# A minibinder for a polymerase nucleotidyl transferase domain

The target is a polymerase nucleotidyl transferase domain-containing protein from Candidatus Magasanikbacteria.

Target sequence: MNIQVTQLKKRAIPTLKKYGVRGAFVFGSFSRGDFTKKSDVDLLIDFPPGASLFDAIGLQHELEKKLGRDVDVVSKRGIKPRFAKYIEGDLIRIL

Starting binder: DEELEEEKEKQEYRLHIAEMKLKNRKEGYSAIKELVKEAEESGGSEEELKELKDLEKALKRDYDKALREYNITKEELEKAEERVKANQ

Predicted structure:
């Protein structure tokens, strides 16, 4: 786990726990280490049953405040199986 | 050939991710617009209306950004598809 993801994890964990997510993973440029100062943080989230659209929006916006960057939240359940190989190679678990 | 097909499939994956983001942001923006309309019609408190309108602006920004990213990703897939076609 690269140092930037380790620091991201420390800052994000309280908010992730507040929203009761069952799992959280970094993917994209932050997991690969090729991010820039303007790169978004891409998160794959395993939401609990009954989570609403506004729970996802609230999580995104609160994390943006904590991390000082735009955050994109993608639900784990939405990934098509044929693309699993591409995302599996990028995942770093943070919760 | 095989390298070009692999790049095309990787772009299909990137488009899938962009589509998921766009769908979520479109739904969020649509939902907040309805909530703002309902609050205006019902005469909700000024504080509640202000909060909803601020959220509407944030969700419009999120939607507009997701749409731009989707369009860029779709264009990149089209270029990858053209390379595969041209190599056949």
């Amino acid at each position: 786990m690269n140092i930037q993801v380790t620091q991201l994890k420390k800052r994000a964990i309280p908010t992730l726990k507040k929203y009761g997510v069952r799992g959280a993973f970094v993917f994209g440029s932050f997991s690969r280490g090729d991010f820039t100062k303007k790169s978004d943080v891409d998160l794959l989230i395993d939401f609990p049953p009954g989570a609403s659209l506004f729970d996802a929006i609230g999580l995104q916006h609160e994390l943006e405040k904590k991390l000082g960057r735009d955050v994109d939240v993608v639900s784990k359940r939405g990934i098509k199986p044929r693309f699993a190989k591409y995302i599996e190679g990028d995942l770093i678990r943070i919760l | 050939d095989e390298e070009l097909e692999e790049e095309k499939e990787k772009q299909e994956y990137r488009l899938h991710i962009a589509e998921m983001k766009l769908k979520n942001r479109k739904e969020g923006y649509s939902a907040i617009k309805e909530l703002v309309k309902e609050a205006e019609e019902s005469g909700g408190s000024e504080e509640e209306l202000k909060e909803l309108k601020d959220l509407e602006k944030a969700l419009k920004r999120d939607y507009d950004k997701a749409l731009r990213e989707y369009n860029i990703t779709k264009e990149e897939l089209e270029k990858a598809e053209e390379r595969v076609k041209a190599n056949q």

All structures and binding outcomes here were computed, and none was measured in an experiment.

## The binder's first helix

Owing to R25M, the complex was predicted to strengthen relative to the starting binder, our first reference. Binder Arg25 had formed a hydrogen bond with target Gln60 and a salt bridge with Asp72. Methionine gave up both and only grazed Ile57 and Gln60, while binder Asn24 settled against target Leu53. The contacts did not fully explain the gain, though a flexible, uncharged side chain may have been easier to bury here. This mutant became the reference.

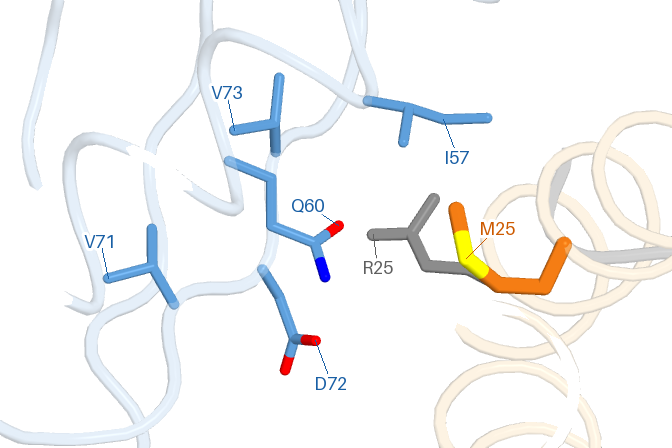
R25M near target Ile57, Gln60 and Asp72, with the old side chain gray, the new one orange and target residues blue. The close-ups each come from a single predicted structure, whose polar contacts are dashed; a bond that most other predictions lack is treated as absent in the text.

E9A, Y13H and I17L together were predicted to reduce affinity sharply compared with the reference. Alanine lost binder Glu9's salt bridge to target Lys85 and hydrogen bond to Tyr86. His13 kept the tyrosine's contacts with target Phe83, Tyr86 and Ile87, but Leu17 made only glancing contacts where isoleucine had rested on target Val74. Binder Lys21 also lost target Asp42 and Val74. No single mutation could be blamed.

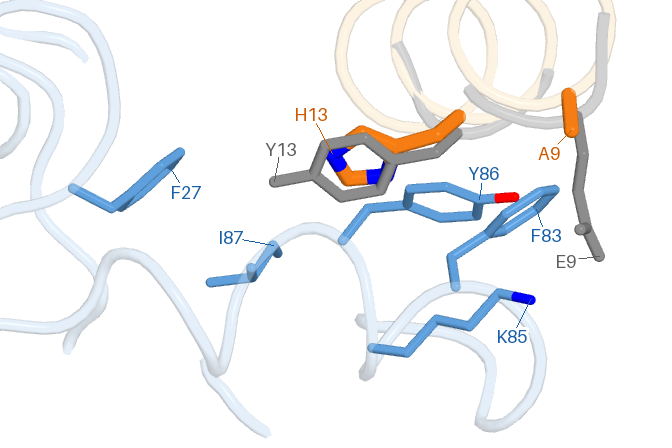
Y13H and E9A beside target Phe83, Lys85, Tyr86 and Ile87.

The I17T mutant was expected to bind the target far worse. Binder Ile17 had lain against target Val74, whereas threonine only brushed Ile79. Both side chains branch at the beta carbon, so the smaller size and polar hydroxyl of threonine were the likelier problems in these nonpolar surroundings.

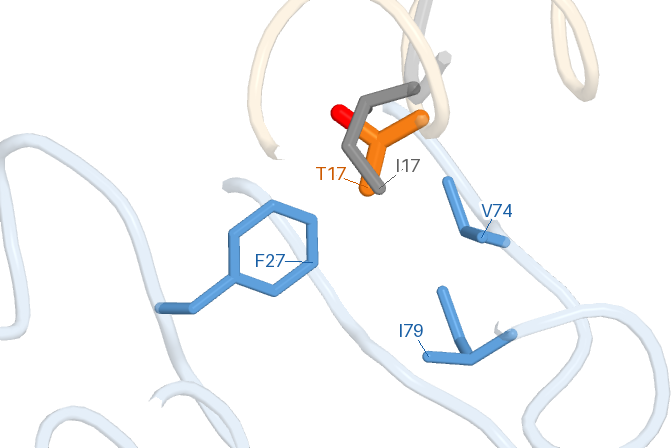
I17T among target Phe27, Val74 and Ile79.

## The acidic patch and the Tyr86 edge

Against the reference, D62K likely won on binding. Asp62, on the binder's second helix, had hydrogen-bonded to target His61 but sat near the similarly charged Glu64. Lysine formed salt bridges with Glu64 and Asp72, hydrogen-bonded to the Val71 backbone and lay along Gln60. Turning repulsion into attraction probably accounted for the gain. Binder Ile17 meanwhile exchanged target Val74 for Phe27. The mutant, carrying R25M and D62K, became the reference.

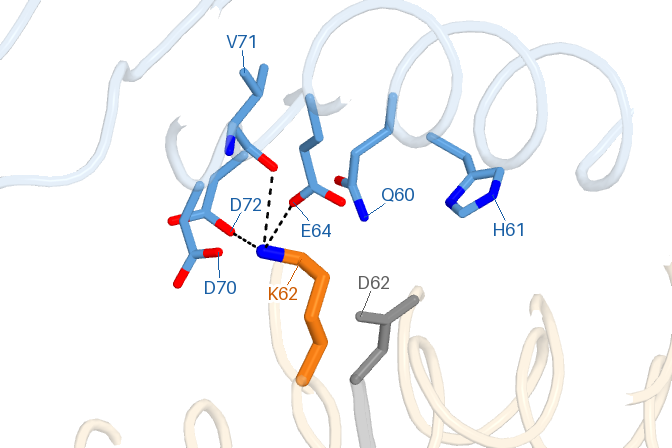
D62K with target Gln60, His61, Glu64, Val71 and Asp72.

Following E9N, the binder was predicted to bind about as strongly as before, and the reference was kept. Asparagine still touched target Tyr86, but lost Glu9's hydrogen bond to it and the salt bridges to Arg82 and Lys85. Such pairs may add little when water competes for them at an interface's edge.

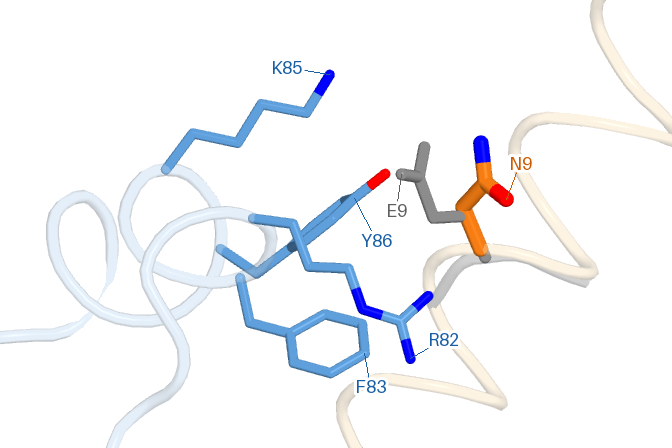
E9N near target Arg82, Lys85 and Tyr86.

With K10I, the modelled complex stayed about as stable, leaving the reference in place. Isoleucine leaned on target Tyr86 just as binder Lys10 had, suggesting that this contact needed only a stretch of hydrocarbon.

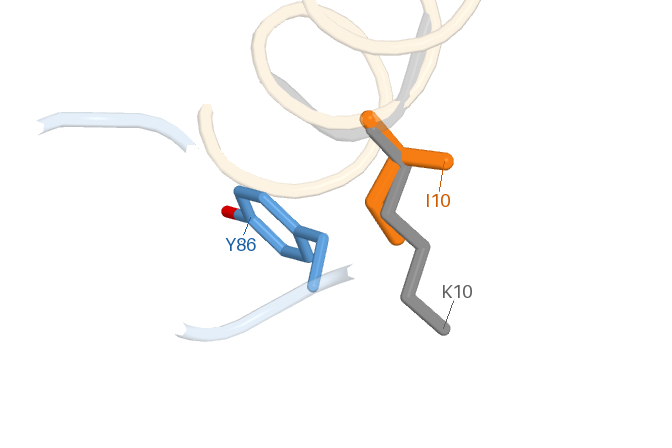
K10I beside target Tyr86.

## Around the target's Asp72 and Phe54

K21Y, compared with the reference, was predicted to reduce affinity. Binder Lys21, on the first helix, had formed salt bridges with target Asp42 and Asp72 while lying against Val74. Tyrosine hydrogen-bonded to Gln60 and Asp72 but no longer engaged Asp42 or Val74. Neutral hydrogen bonds apparently could not replace a positive charge beside these aspartates.

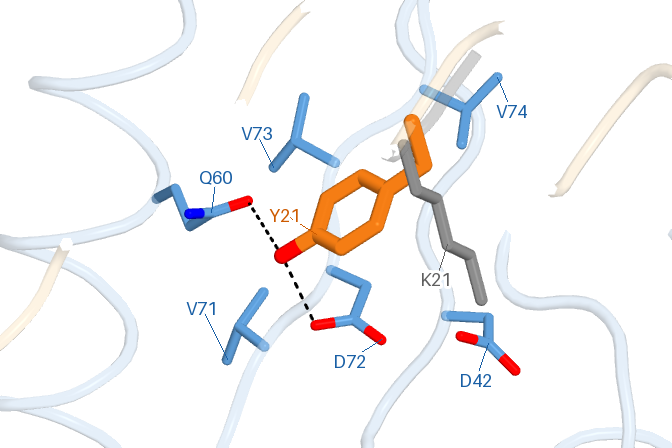
K21Y with target Asp42, Gln60, Asp72 and Val74.

The mutant combining E12D, K21Y and L55T bound far worse in the prediction. Binder Asp12 retained the glutamate's salt bridge to target Arg82 and contact with Phe83, and Tyr21 behaved as before. On the second helix, Leu55 had covered target Ile57 and His61, but threonine made no lasting contact. That loss plausibly added to the cost of K21Y, although E12D could not be excluded.

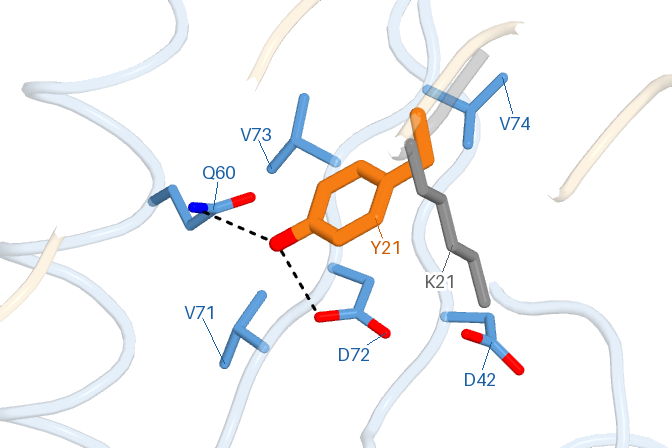
K21Y, from the triple mutant, near target Asp42, Gln60, Asp72 and Val74.

A31M likely tied with the reference on binding and was not kept. Alanine and methionine at this first-helix position both touched target Phe54, and the longer side chain found no new partner.

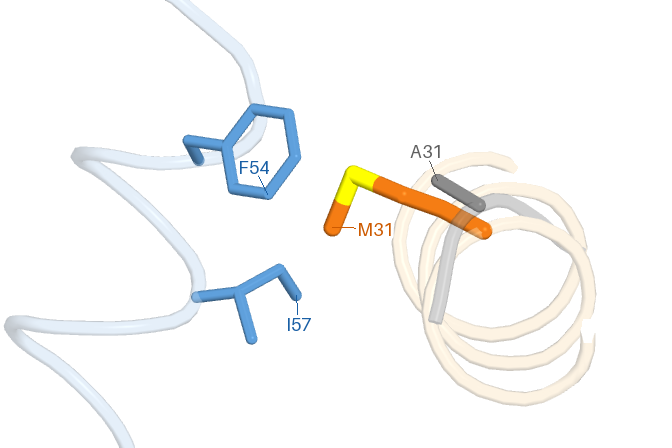
A31M beside target Phe54 and Ile57.

Following N24G, M25R and K62D, the binder was expected to bind much more weakly. This mutant undid both adopted mutations. Binder Arg25 regained its salt bridge to target Asp72, but Asp62 lost the lysine's salt bridges and again faced Glu64. Gly24 only skimmed target Leu53, and glycine tends to destabilize helices. The result agreed with the earlier gains without separating the three effects.

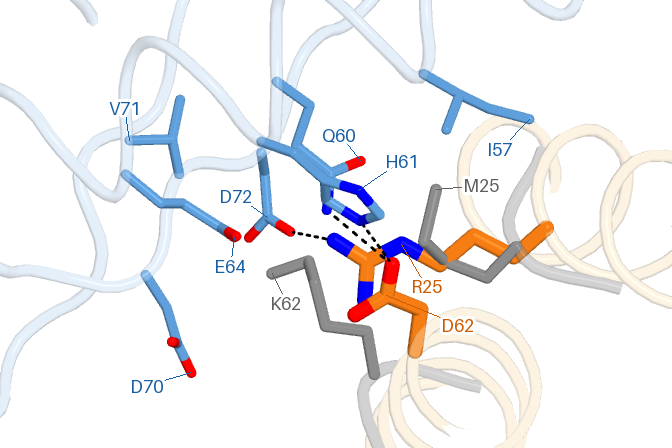
K62D and M25R with target Gln60, His61, Glu64 and Asp72.

## The target's aromatic side chains

Owing to I17H, the complex was predicted to weaken greatly. Histidine touched target Phe27, as isoleucine had, but binder Lys21, one helical turn away, lost target Asp42 and Val74. Together with I17T, this suggested that the site needed a well-fitting nonpolar side chain, and that a polar ring could unsettle its neighbors.

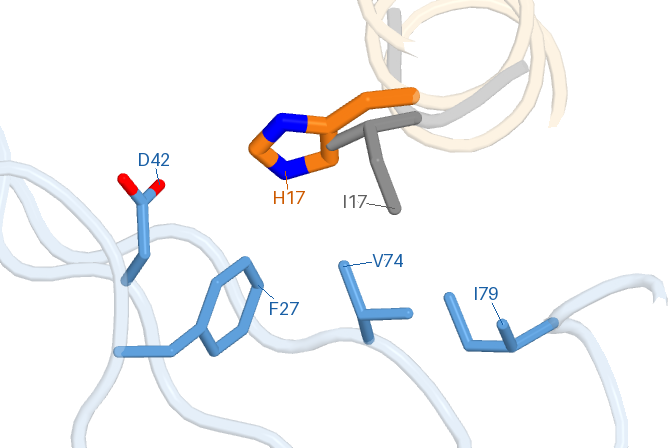
I17H among target Phe27, Asp42, Val74 and Ile79.

H16I was predicted to reduce affinity steeply compared with the reference. Binder His16 had hydrogen-bonded to the backbone of target Gly78 and Lys80 while resting against Lys80 and Phe83. Isoleucine, whose side chain cannot form hydrogen bonds, met Phe83 and Tyr86 instead, and the binder shifted on the target. New contacts, including a salt bridge from binder Glu19 to target Arg82, did not compensate. The histidine probably helped fix the binder's position.

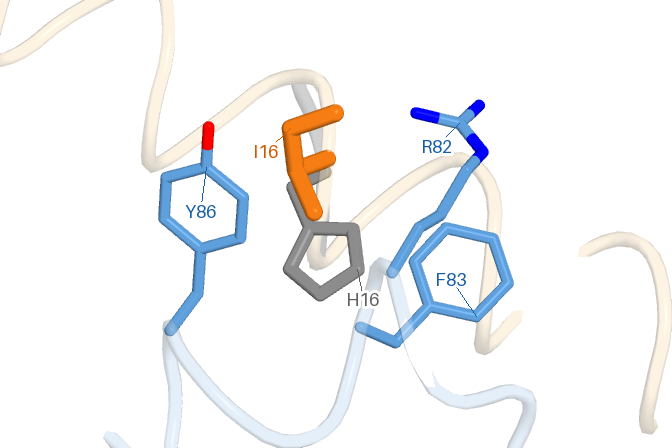
H16I near target Arg82, Phe83 and Tyr86, with the old binder laid onto the new pose.

The mutant with E12K, N24D and L55F was computed to bind the target better. Binder Phe55 met target Ile57 and His61, as leucine had, and Asp24 made firmer contact with target Leu53 than asparagine did. Lys12 stayed against target Phe83 but replaced a salt bridge to Arg82 with a potential repulsion, and binder Glu9 lost target Lys85. Better packing may have outweighed these costs, but no mutation was tested alone. All three entered the reference.

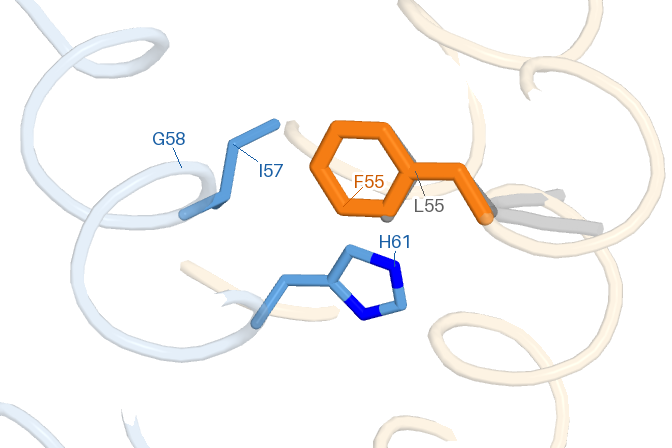
L55F with target Ile57, Gly58 and His61.

Against this new reference, K10Y likely tied on binding and was not adopted. Tyrosine replaced binder Lys10 against target Tyr86, with no evident benefit from pairing aromatic rings.

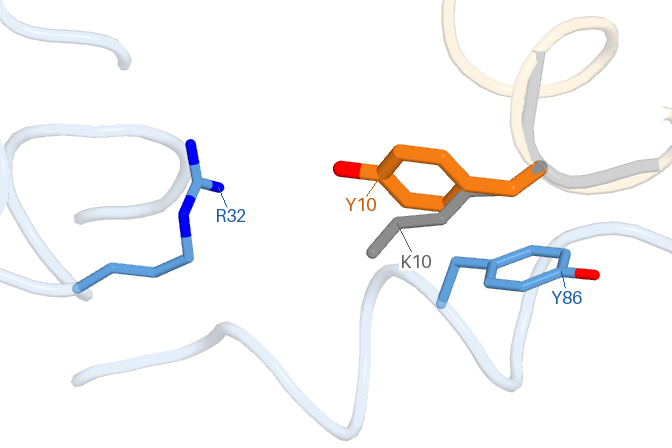
K10Y near target Arg32 and Tyr86.

## The target's strands and neighboring helices

Following K21L, E27D and A58P, the binder was predicted to bind more weakly. Leu21 still touched target Asp72 but lost the lysine's salt bridges and its contact with Val74. Binder Asp27, like the glutamate, only grazed target Leu53. Pro58 pressed more closely on target His61 than alanine had, though proline may have strained the second helix. Losing Lys21 was a plausible cause, given K21Y, but was not isolated here.

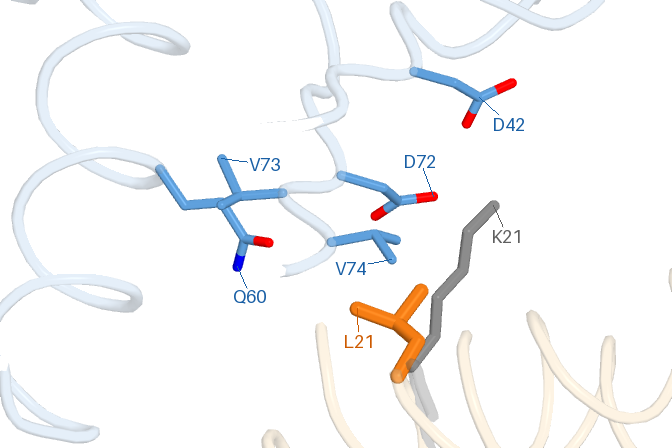
K21L with target Asp42, Asp72 and Val74.

Owing to M20W, K62R and K65Y together, the modelled complex weakened greatly. Binder Met20 had fitted against target Val74, Gly78 and Ile79; tryptophan lost Ile79 and spread onto Val73 and Ser75. Arg62 kept the lysine's salt bridges and added target Asp70, but lost the Val71 backbone hydrogen bond. Tyr65 exchanged salt bridges with target Asp40 and Asp70 for a hydrogen bond to Asp40. Added bulk or lost charge could have been responsible.

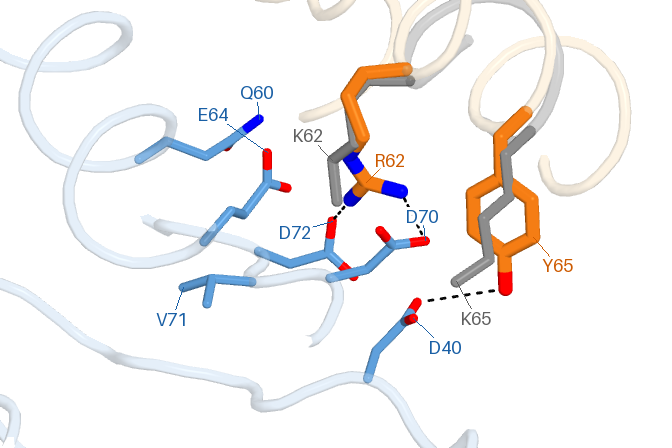
K62R and K65Y facing target Asp40, Glu64, Asp70 and Asp72.

K10R was predicted to roughly preserve affinity, so the reference stood. Arginine lay against target Tyr86 like every other residue tried at this apparently tolerant binder position.

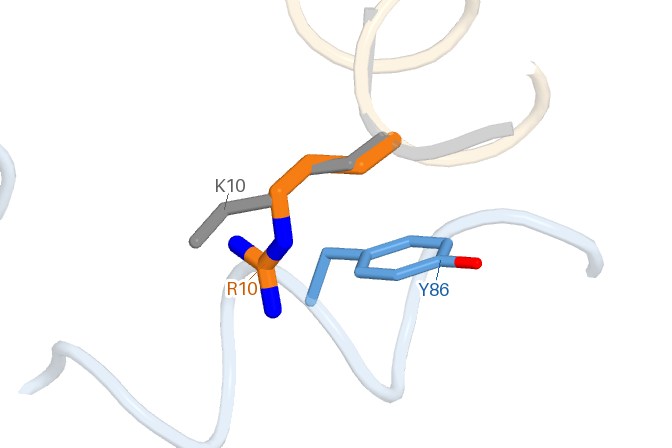
K10R beside target Tyr86.

The K21D mutant was expected to bind the target far worse. Aspartate lost binder Lys21's salt bridges and packing, and brought a negative charge near target Asp72. Repulsion probably explained why it cost more than the neutral tyrosine had.

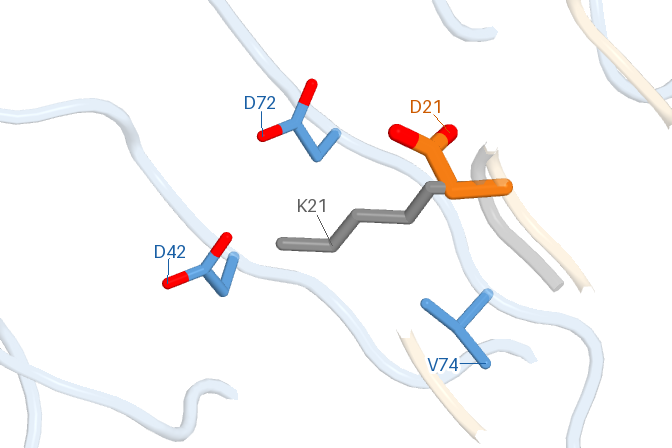
K21D near target Asp42, Asp72 and Val74.

Against the reference, Y13L likely tied on binding and was not kept. Leucine covered target Phe83, Tyr86 and Ile87, as tyrosine had. Binder His16 and Ile17 gained contact with target Ile79, while binder Glu6 lost a hydrogen bond to target Tyr86. Nonpolar bulk seemed sufficient at position 13.

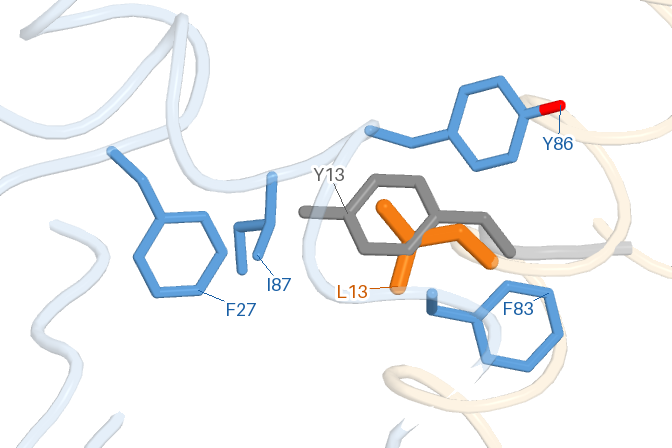
Y13L among target Phe27, Phe83, Tyr86 and Ile87.

## What the target wants from a binder

The best design carried E12K, N24D, R25M, L55F and D62K. It was predicted to bind far better than the starting binder, with a confidently modelled interface.

Final binder: DEELEEEKEKQKYRLHIAEMKLKDMKEGYSAIKELVKEAEESGGSEEELKELKDFEKALKRKYDKALREYNITKEELEKAEERVKANQ

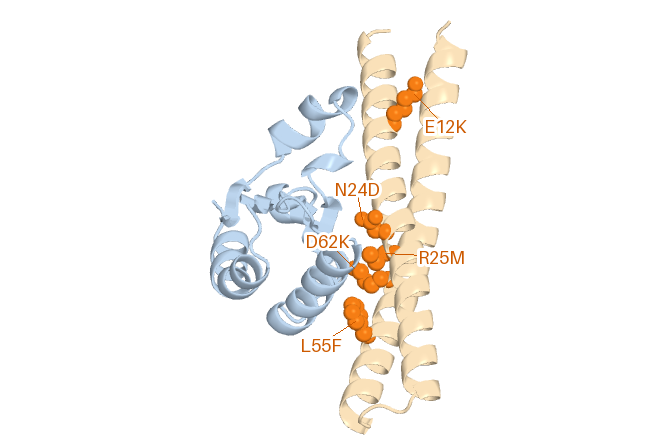
The final complex, with the target pale blue, the binder pale orange and side chains that differ from the start as orange spheres.

The predictions favored positive charge facing the target's acidic patch: binder Lys21 against Asp42 and Asp72, and Lys62 against Glu64 and Asp72. Lys65 paired with target Asp40 and Asp70, though it was never changed alone. They also favored binder His16 for hydrogen bonding to the target backbone at Gly78 and Lys80, Ile17 in the nonpolar site near target Phe27, and methionine over arginine at position 25.

With less certainty, they favored a large nonpolar residue at binder position 55, over target Ile57 and His61, and keeping Met20 against target Val74 and Ile79. Binder positions 9, 10, 13 and 31 tolerated the single substitutions tried, each of which kept contact with a target aromatic ring.

The predictions argued against acidic residues at binder positions 21 and 62, removing the charge at 21, polar replacements for Ile17, and giving up the hydrogen bonds of His16.